A phenylalanine in a surface loop is the most distinctive residue of this site on a glycosyltransferase family A protein from Microcystis aeruginosa. The binder was an antibody Fv, with its heavy and light chains each numbered sequentially. All structures and outcomes described here came from computer models, and none was measured in the laboratory.

Target sequence, possibly a single domain: MLASFNQPILSIVSPTIGNFSGYWLQQLLSVQGNVEFILVYPPGTTAAFIADPRVKILYSLYKGETPQRAFGLMNATGQYILALDDDDFVHPDVVSHIPHPQLSHKLSPSRDLSKNT

Starting Fv: VH: DVQLQESGPSLVKPSQTLSLTCSVTGDSRSSRYWSWIRKFPGNRLEYMGYVEYDGDTNYNPSLKSRISITRDTSKNQYYLDLNSVTTEDTATYYCANSNLEYWGQGTLVTVSA VL: DIVLTQSPATLSVTPGNSVSLSCRASQSIDFFLHWYQQKSHESPRLLIKYATYLQSGIPSRFSGSGSGTDFTLSINSVETEDFGMYFCQQSRTLPLTFGGGTKLEIK

In silico complex, binder last:
Amino acid sequence: MLASFNQPILSIVSPTIGNFSGYWLQQLLSVQGNVEFILVYPPGTTAAFIADPRVKILYSLYKGETPQRAFGLMNATGQYILALDDDDFVHPDVVSHIPHPQLSHKLSPSRDLSKNT
Amino acid sequence: DVQLQESGPSLVKPSQTLSLTCSVTGDSRSSRYWSWIRKFPGNRLEYMGYVEYDGDTNYNPSLKSRISITRDTSKNQYYLDLNSVTTEDTATYYCANSNLEYWGQGTLVTVSA
Amino acid sequence: DIVLTQSPATLSVTPGNSVSLSCRASQSIDFFLHWYQQKSHESPRLLIKYATYLQSGIPSRFSGSGSGTDFTLSINSVETEDFGMYFCQQSRTLPLTFGGGTKLEIK
Repeated sequence: MLASFNQPILSIVSPTIGNFSGYWLQQLLSVQGNVEFILVYPPGTTAAFIADPRVKILYSLYKGETPQRAFGLMNATGQYILALDDDDFVHPDVVSHIPHPQLSHKLSPSRDLSKNT
Repeated sequence: DVQLQESGPSLVKPSQTLSLTCSVTGDSRSSRYWSWIRKFPGNRLEYMGYVEYDGDTNYNPSLKSRISITRDTSKNQYYLDLNSVTTEDTATYYCANSNLEYWGQGTLVTVSA
Repeated sequence: DIVLTQSPATLSVTPGNSVSLSCRASQSIDFFLHWYQQKSHESPRLLIKYATYLQSGIPSRFSGSGSGTDFTLSINSVETEDFGMYFCQQSRTLPLTFGGGTKLEIK
């Protein structure tokens, strides 16, 4: 029997060229719960191997933050979607505060939650 | 926590297939990849490859023609087959989870006539 | 394959002194460098992930630094339980590769 495949509660979509810090990555992966992390690279780059099963690596058709973000949003499968730049952070327990968008922790001003239907 | 245990023969003859089992207990759903690593006499470590939960594999190119890593998800077991072994395949074999945080205790396999 | 070169091959130290172990990559691996300790008859133990991040349960006398191609594991005030092998490992590019190790031994 194959393992059960549940829809994530949250998709975190991050456009990147791979120049994020180790601190950023460690903080991102500290997020608890049923989350997918969608890292979107431009064409012609090679992503590092990230050994967390929630991480999905995508390569957009065109370089640039806007097409990379759009490609990630198009491929997100979570009930809710957060766009997160690769130098911004989210609290590790953010999933426990969905669907209340006024979360008890501080999100970056550049971060928005949206419901994916 | 995840616990891993290697099992299999400790002695294999040249030209035979080395077959090992990794039995996993604990929360295995948190890991995407299950890896095999070996340590040669002289303390050299070699990453052999992994199998994903869905069965996809990635092998070290140095072993690609001889290695097979498979799984039985209903038993939470992961298998290493290494074909056509020589004495140079004598090593301690480890299984590990995807981020190489949890390792089995290792099993020494000697390839000898 | 990315080659990781560890130096020195053997490092003799009196307990209480501090040491630094070097790992050099054949090409940039950014921060995707990890450190392991392996004592005799034991499995490798993860000390440091992503060059600098000390793992839970590892004594604070261990620290990591570096990025790109040059990395250092530092042990402040070596304890007798610290003797053994130390390996670096990269995850930037498959296949994953390990350094040749540094043996830390009592002087």

That phenylalanine, target F49, initially lay against heavy Y33, heavy Y50 and light L94. Beside the loop, a target helix presented G22, L25 and Q26 to aromatic residues of the light chain. Each mutant was compared with the reference, meaning the best design up to that point.

## Heavy Y50G

Predicted affinity fell with heavy Y50G. The tyrosine, in CDR-H2, had packed against target F49, and without it the Fv could not be placed confidently. Glycine has no side chain, so the change probably left part of the phenylalanine uncovered. The starting design remained the reference.

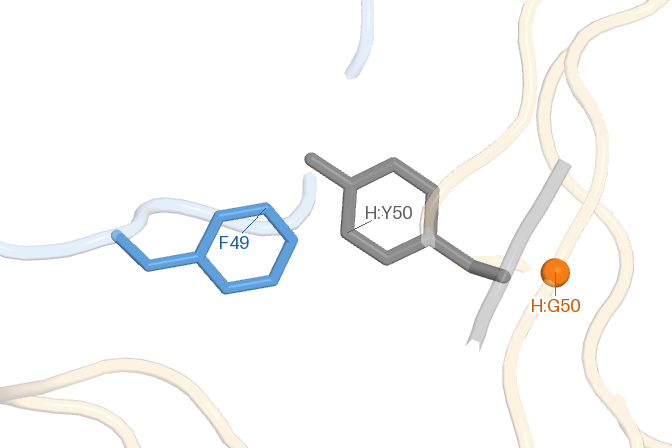
Heavy Y50G is shown beside target F49, with the old side chain in gray, the new residue in orange and the target in blue. Here and below, any dashes link polar atoms that lie close in one sampled model; the discussion ignores those that don't recur across predictions.

## Light F31Y

Light F31Y was computed to be unfavorable and was dropped. This CDR-L1 phenylalanine rested on target F20, S21, G22 and L25, where the helix begins, whereas the mutant had no dependable binding geometry. Tyrosine adds only a hydroxyl, but that group needs room and a hydrogen-bonding partner, and it may have lacked either here.

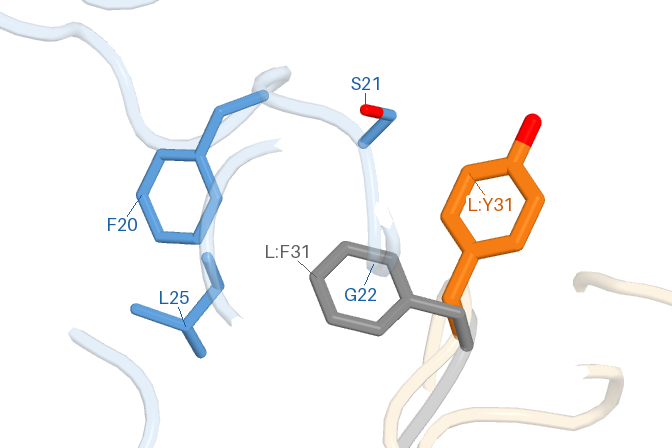
Light F31Y is shown with target F20, S21, G22 and L25.

## Light L94I

Light L94I left predicted affinity essentially unchanged. Both residues packed against target F49 from CDR-L3, suggesting that this contact tolerated different branching in a nonpolar side chain of the same size. The leucine stayed.

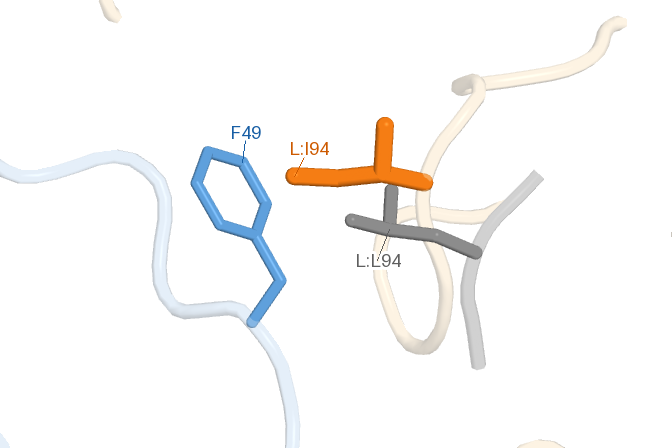
Light L94I is shown next to target F49.

## Light T52K

The change light T52K was predicted to stabilize the complex, and this mutant became the reference. Neither threonine nor lysine at this CDR-L2 position made lasting contact with the target, so the contacts did not explain the gain.

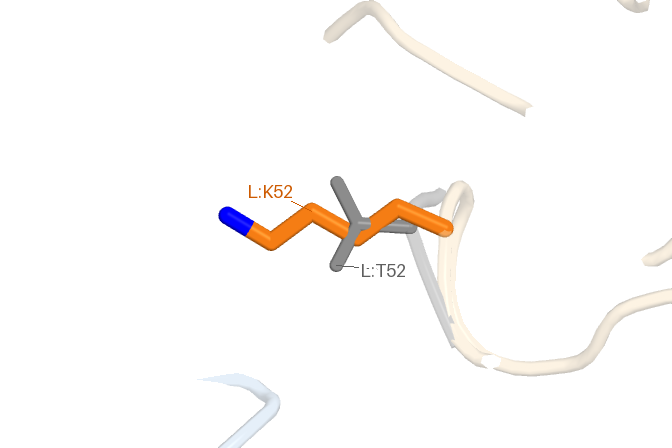
Light T52K is shown with no target residue near enough to be drawn.

## Light F32M

Predicted affinity fell sharply with light F32M, which was discarded. The CDR-L1 phenylalanine had bridged the two parts of the site, touching target L25 in the helix and A48 in the loop. The mutant's position on the target was uncertain. Methionine is also hydrophobic, so the loss suggested a need for the ring's broad, rigid shape.

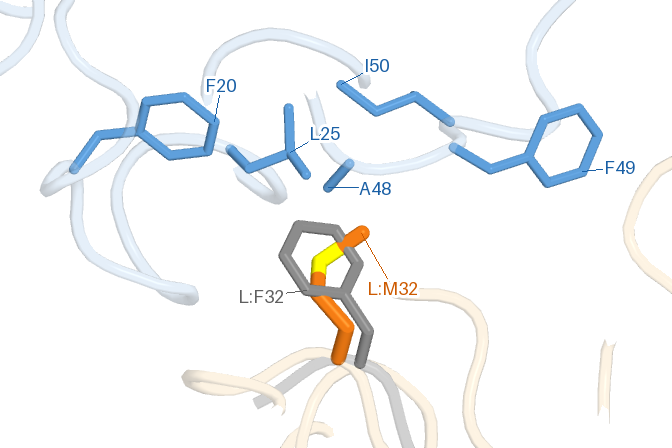
Light F32M is shown among target F20, L25, A48, F49 and I50.

## Light R92A

Light R92A was computed to be strongly unfavorable. From CDR-L3, the arginine had hydrogen-bonded to the backbone of target T46 and packed against A48. Alanine is short and lacks a polar side chain, which may explain why no reliable complex emerged. The arginine was retained.

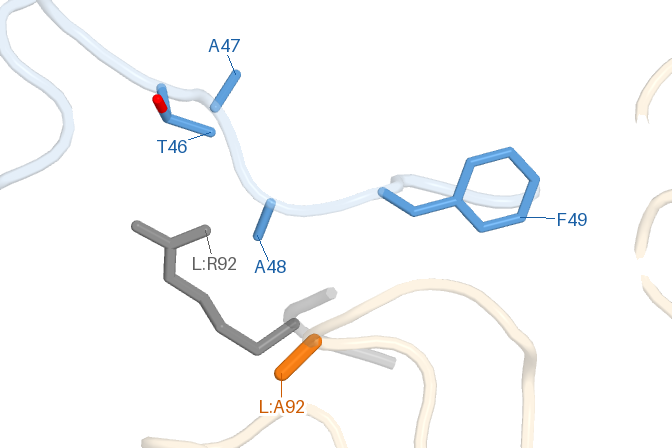
Light R92A is shown alongside target T46, A47, A48 and F49.

## Heavy Y50Q

Heavy Y50Q was predicted to destabilize the complex severely and was set aside. As with glycine, replacing the tyrosine that lay against target F49 left the binding mode unresolved. Glutamine restores some bulk and can form hydrogen bonds, but is not aromatic. Together, these mutants suggested that F49 was best met by a ring at this position.

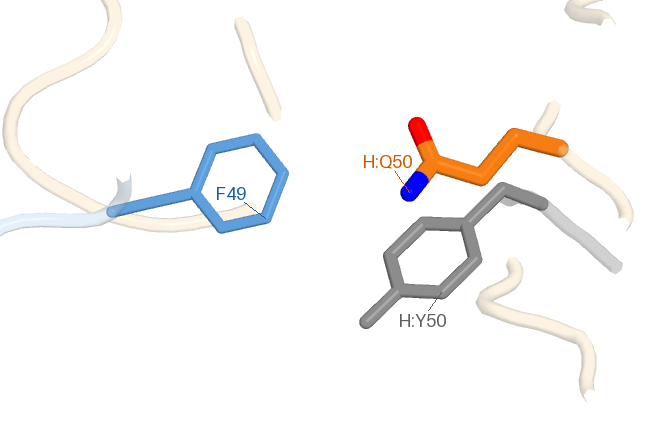
Heavy Y50Q is shown facing target F49.

## Light R92L

With light R92L, predicted affinity dropped steeply, and the reference stood. Leucine might in principle have replaced the arginine's packing on target A48, yet the model found no convincing placement. Neither leucine nor alanine has a side chain that can hydrogen-bond to the T46 backbone, so arginine's long reach and polar tip probably mattered.

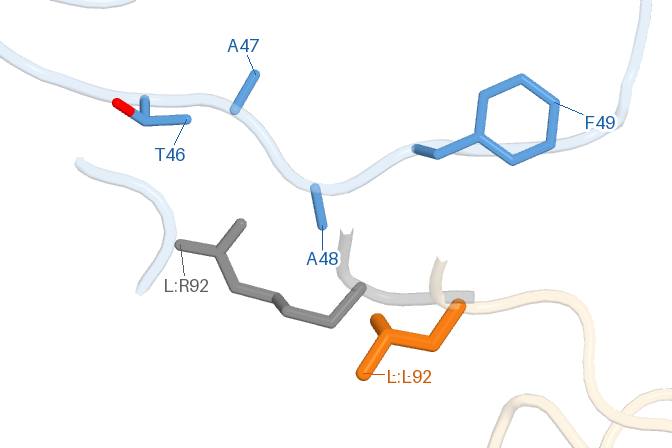
Light R92L is shown with the target loop from T46 to F49.

## Heavy S98G

Heavy S98G was computed to be roughly neutral and was not adopted. The CDR-H3 serine only grazed target A51 and P53, while glycine brushed F49 and A51. Heavy Y33 also gained packing on A51. These shifts brought no net benefit, and the serine hydroxyl appeared to contribute little.

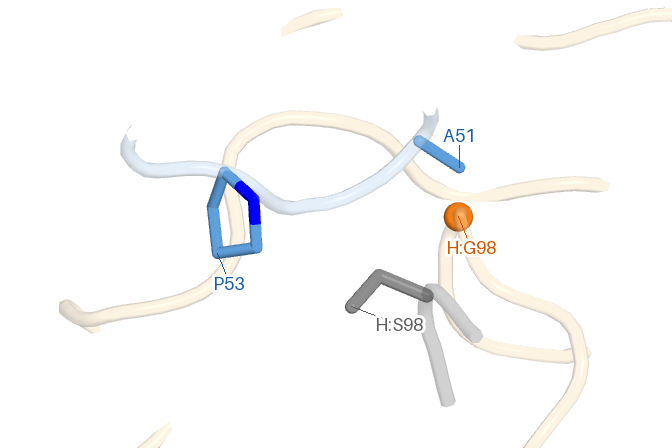
Heavy S98G is shown near target A51 and P53.

## Heavy N99K

A large fall in predicted affinity followed heavy N99K, so the asparagine stayed. It had made only glancing contact with target A51 from CDR-H3, yet the mutant could not be modelled on the target with confidence. That slight contact hardly explained the loss. The longer, charged lysine may have crowded the interface or disturbed its own loop.

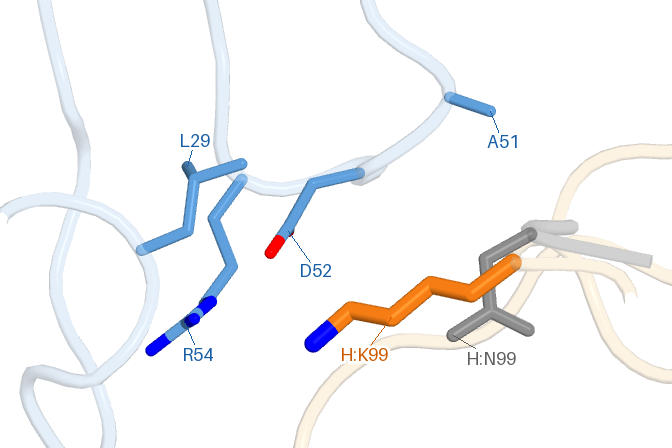
Heavy N99K is shown with target L29, A51, D52 and R54.

## Light Y50R

Light Y50R was predicted to destabilize the complex greatly and was not kept. This CDR-L2 tyrosine had packed on target L25, and the arginine mutant had no well-defined arrangement on the target. A leucine offers a charged group nothing to pair with, so a flat aromatic face was probably the better partner.

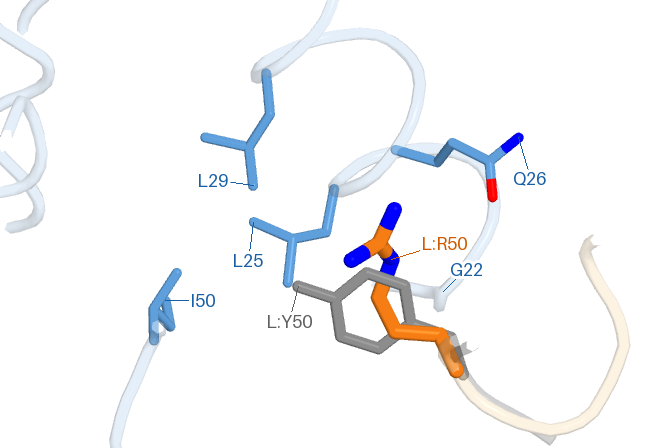
Light Y50R, laid onto the earlier design's pose, is shown with target G22, L25, Q26, L29 and I50.

## Heavy R32G

Predicted affinity rose with heavy R32G, which joined light T52K in the new reference. The CDR-H1 arginine had packed on target P53, whereas glycine scarcely reached it. A backbone hydrogen bond between light S91 and target F49 also disappeared. Lost contacts did not explain a gain, although removing a bulky charge or freeing the CDR backbone may have helped the Fv settle.

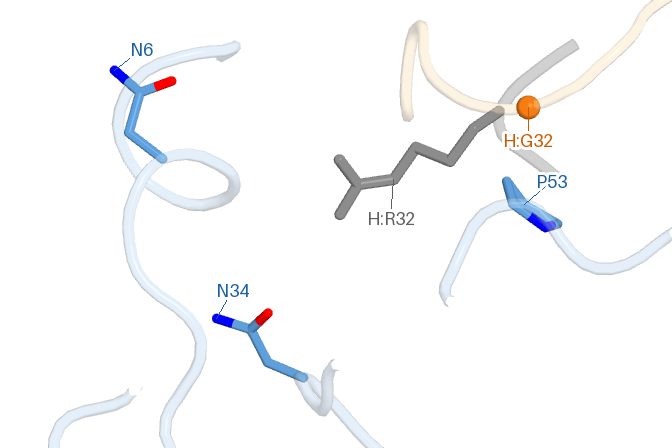
Heavy R32G is shown with target N6, N34 and P53.

## Light Y53E

Light Y53E made little difference to predicted affinity, and the tyrosine was kept. In the current reference, this CDR-L2 residue packed on target G22, Y23 and Q26 and hydrogen-bonded to the Y23 backbone. Glutamate preserved the packing on Y23 and Q26 but lost the rest. Those lost interactions were apparently dispensable, perhaps because this more polar part of the helix could accommodate a charge.

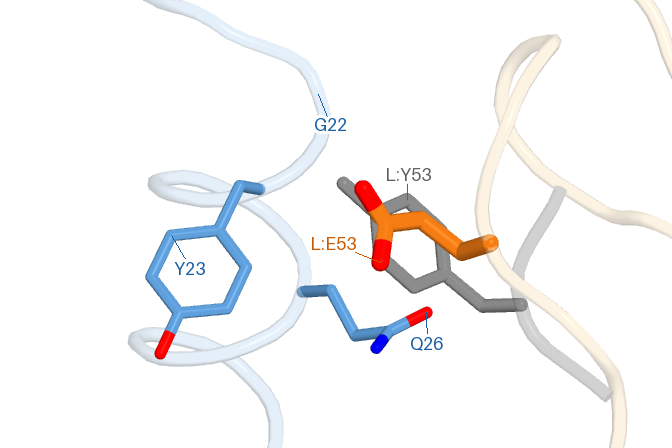
Light Y53E is shown against target G22, Y23 and Q26.

## Heavy Y33M

Heavy Y33M was computed to be favorable and was carried into the reference. By then the CDR-H1 tyrosine lay against target F49 and A51. Methionine gave up F49, kept A51 and reached P53, which heavy R32 had once covered. Its flexible, nonpolar chain may have fitted the small alanine and proline surfaces better than a rigid ring.

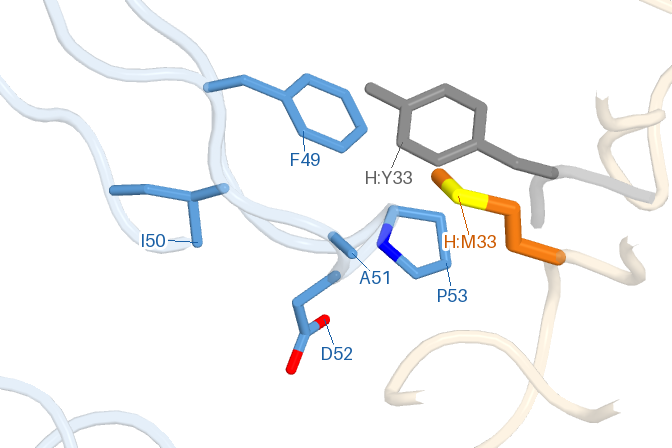
Heavy Y33M is shown beside target F49, I50, A51, D52 and P53.

## Heavy R29Q

Predicted affinity held about level with heavy R29Q, which was not taken forward. Neither residue at this CDR-H1 position engaged the target consistently, so removing the charge probably had little bearing on the interface.

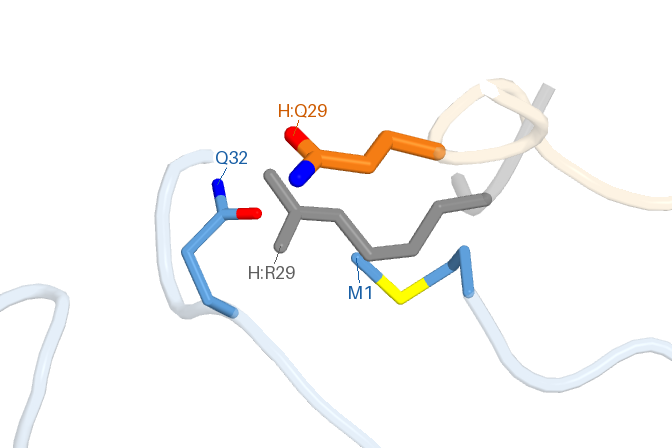
Heavy R29Q is shown with target M1 and Q32.

## What this target wants

The best design combined light T52K, heavy R32G and heavy Y33M. It was predicted to bind far better than the start, although confidence in its modelled interface was only moderate.

Final Fv: VH: DVQLQESGPSLVKPSQTLSLTCSVTGDSRSSGMWSWIRKFPGNRLEYMGYVEYDGDTNYNPSLKSRISITRDTSKNQYYLDLNSVTTEDTATYYCANSNLEYWGQGTLVTVSA VL: DIVLTQSPATLSVTPGNSVSLSCRASQSIDFFLHWYQQKSHESPRLLIKYAKYLQSGIPSRFSGSGSGTDFTLSINSVETEDFGMYFCQQSRTLPLTFGGGTKLEIK

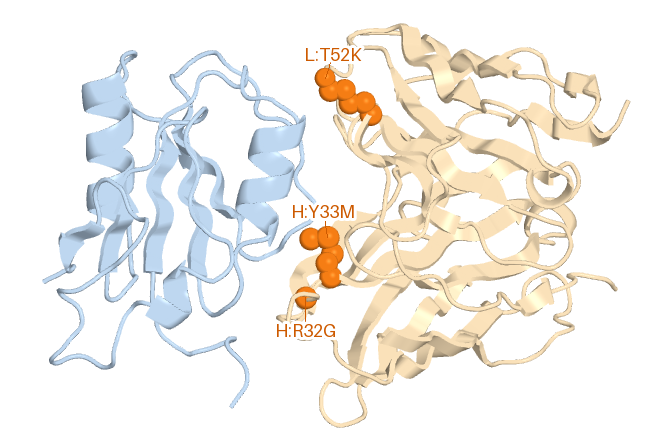
The whole final complex is shown with the target in pale blue, the binder in pale orange and side chains that differ from the start as orange spheres.

The predictions favored nonpolar cover for target F49, supplied in the final design by heavy Y50, light L94 and light L96. They called for the aromatic ring at heavy 50, while light 94 accepted leucine or isoleucine. Around target L25, they favored phenylalanine at light 31 and 32 and tyrosine at light 50. Light R92 secured the loop, packing on target A48 and hydrogen-bonding to the backbones of T46 and F49.

Near target A51 and P53, the models preferred flexible methionine at heavy 33 and glycine at heavy 32. Lysine at light 52 helped without an evident contact, and light 53, heavy 29 and heavy 98 tolerated the substitutions tried. The predictions argued against removing the rings at heavy 50, light 32 or light 50, adding a hydroxyl at light 31, putting a short nonpolar side chain at light 92, or placing lysine at heavy 99.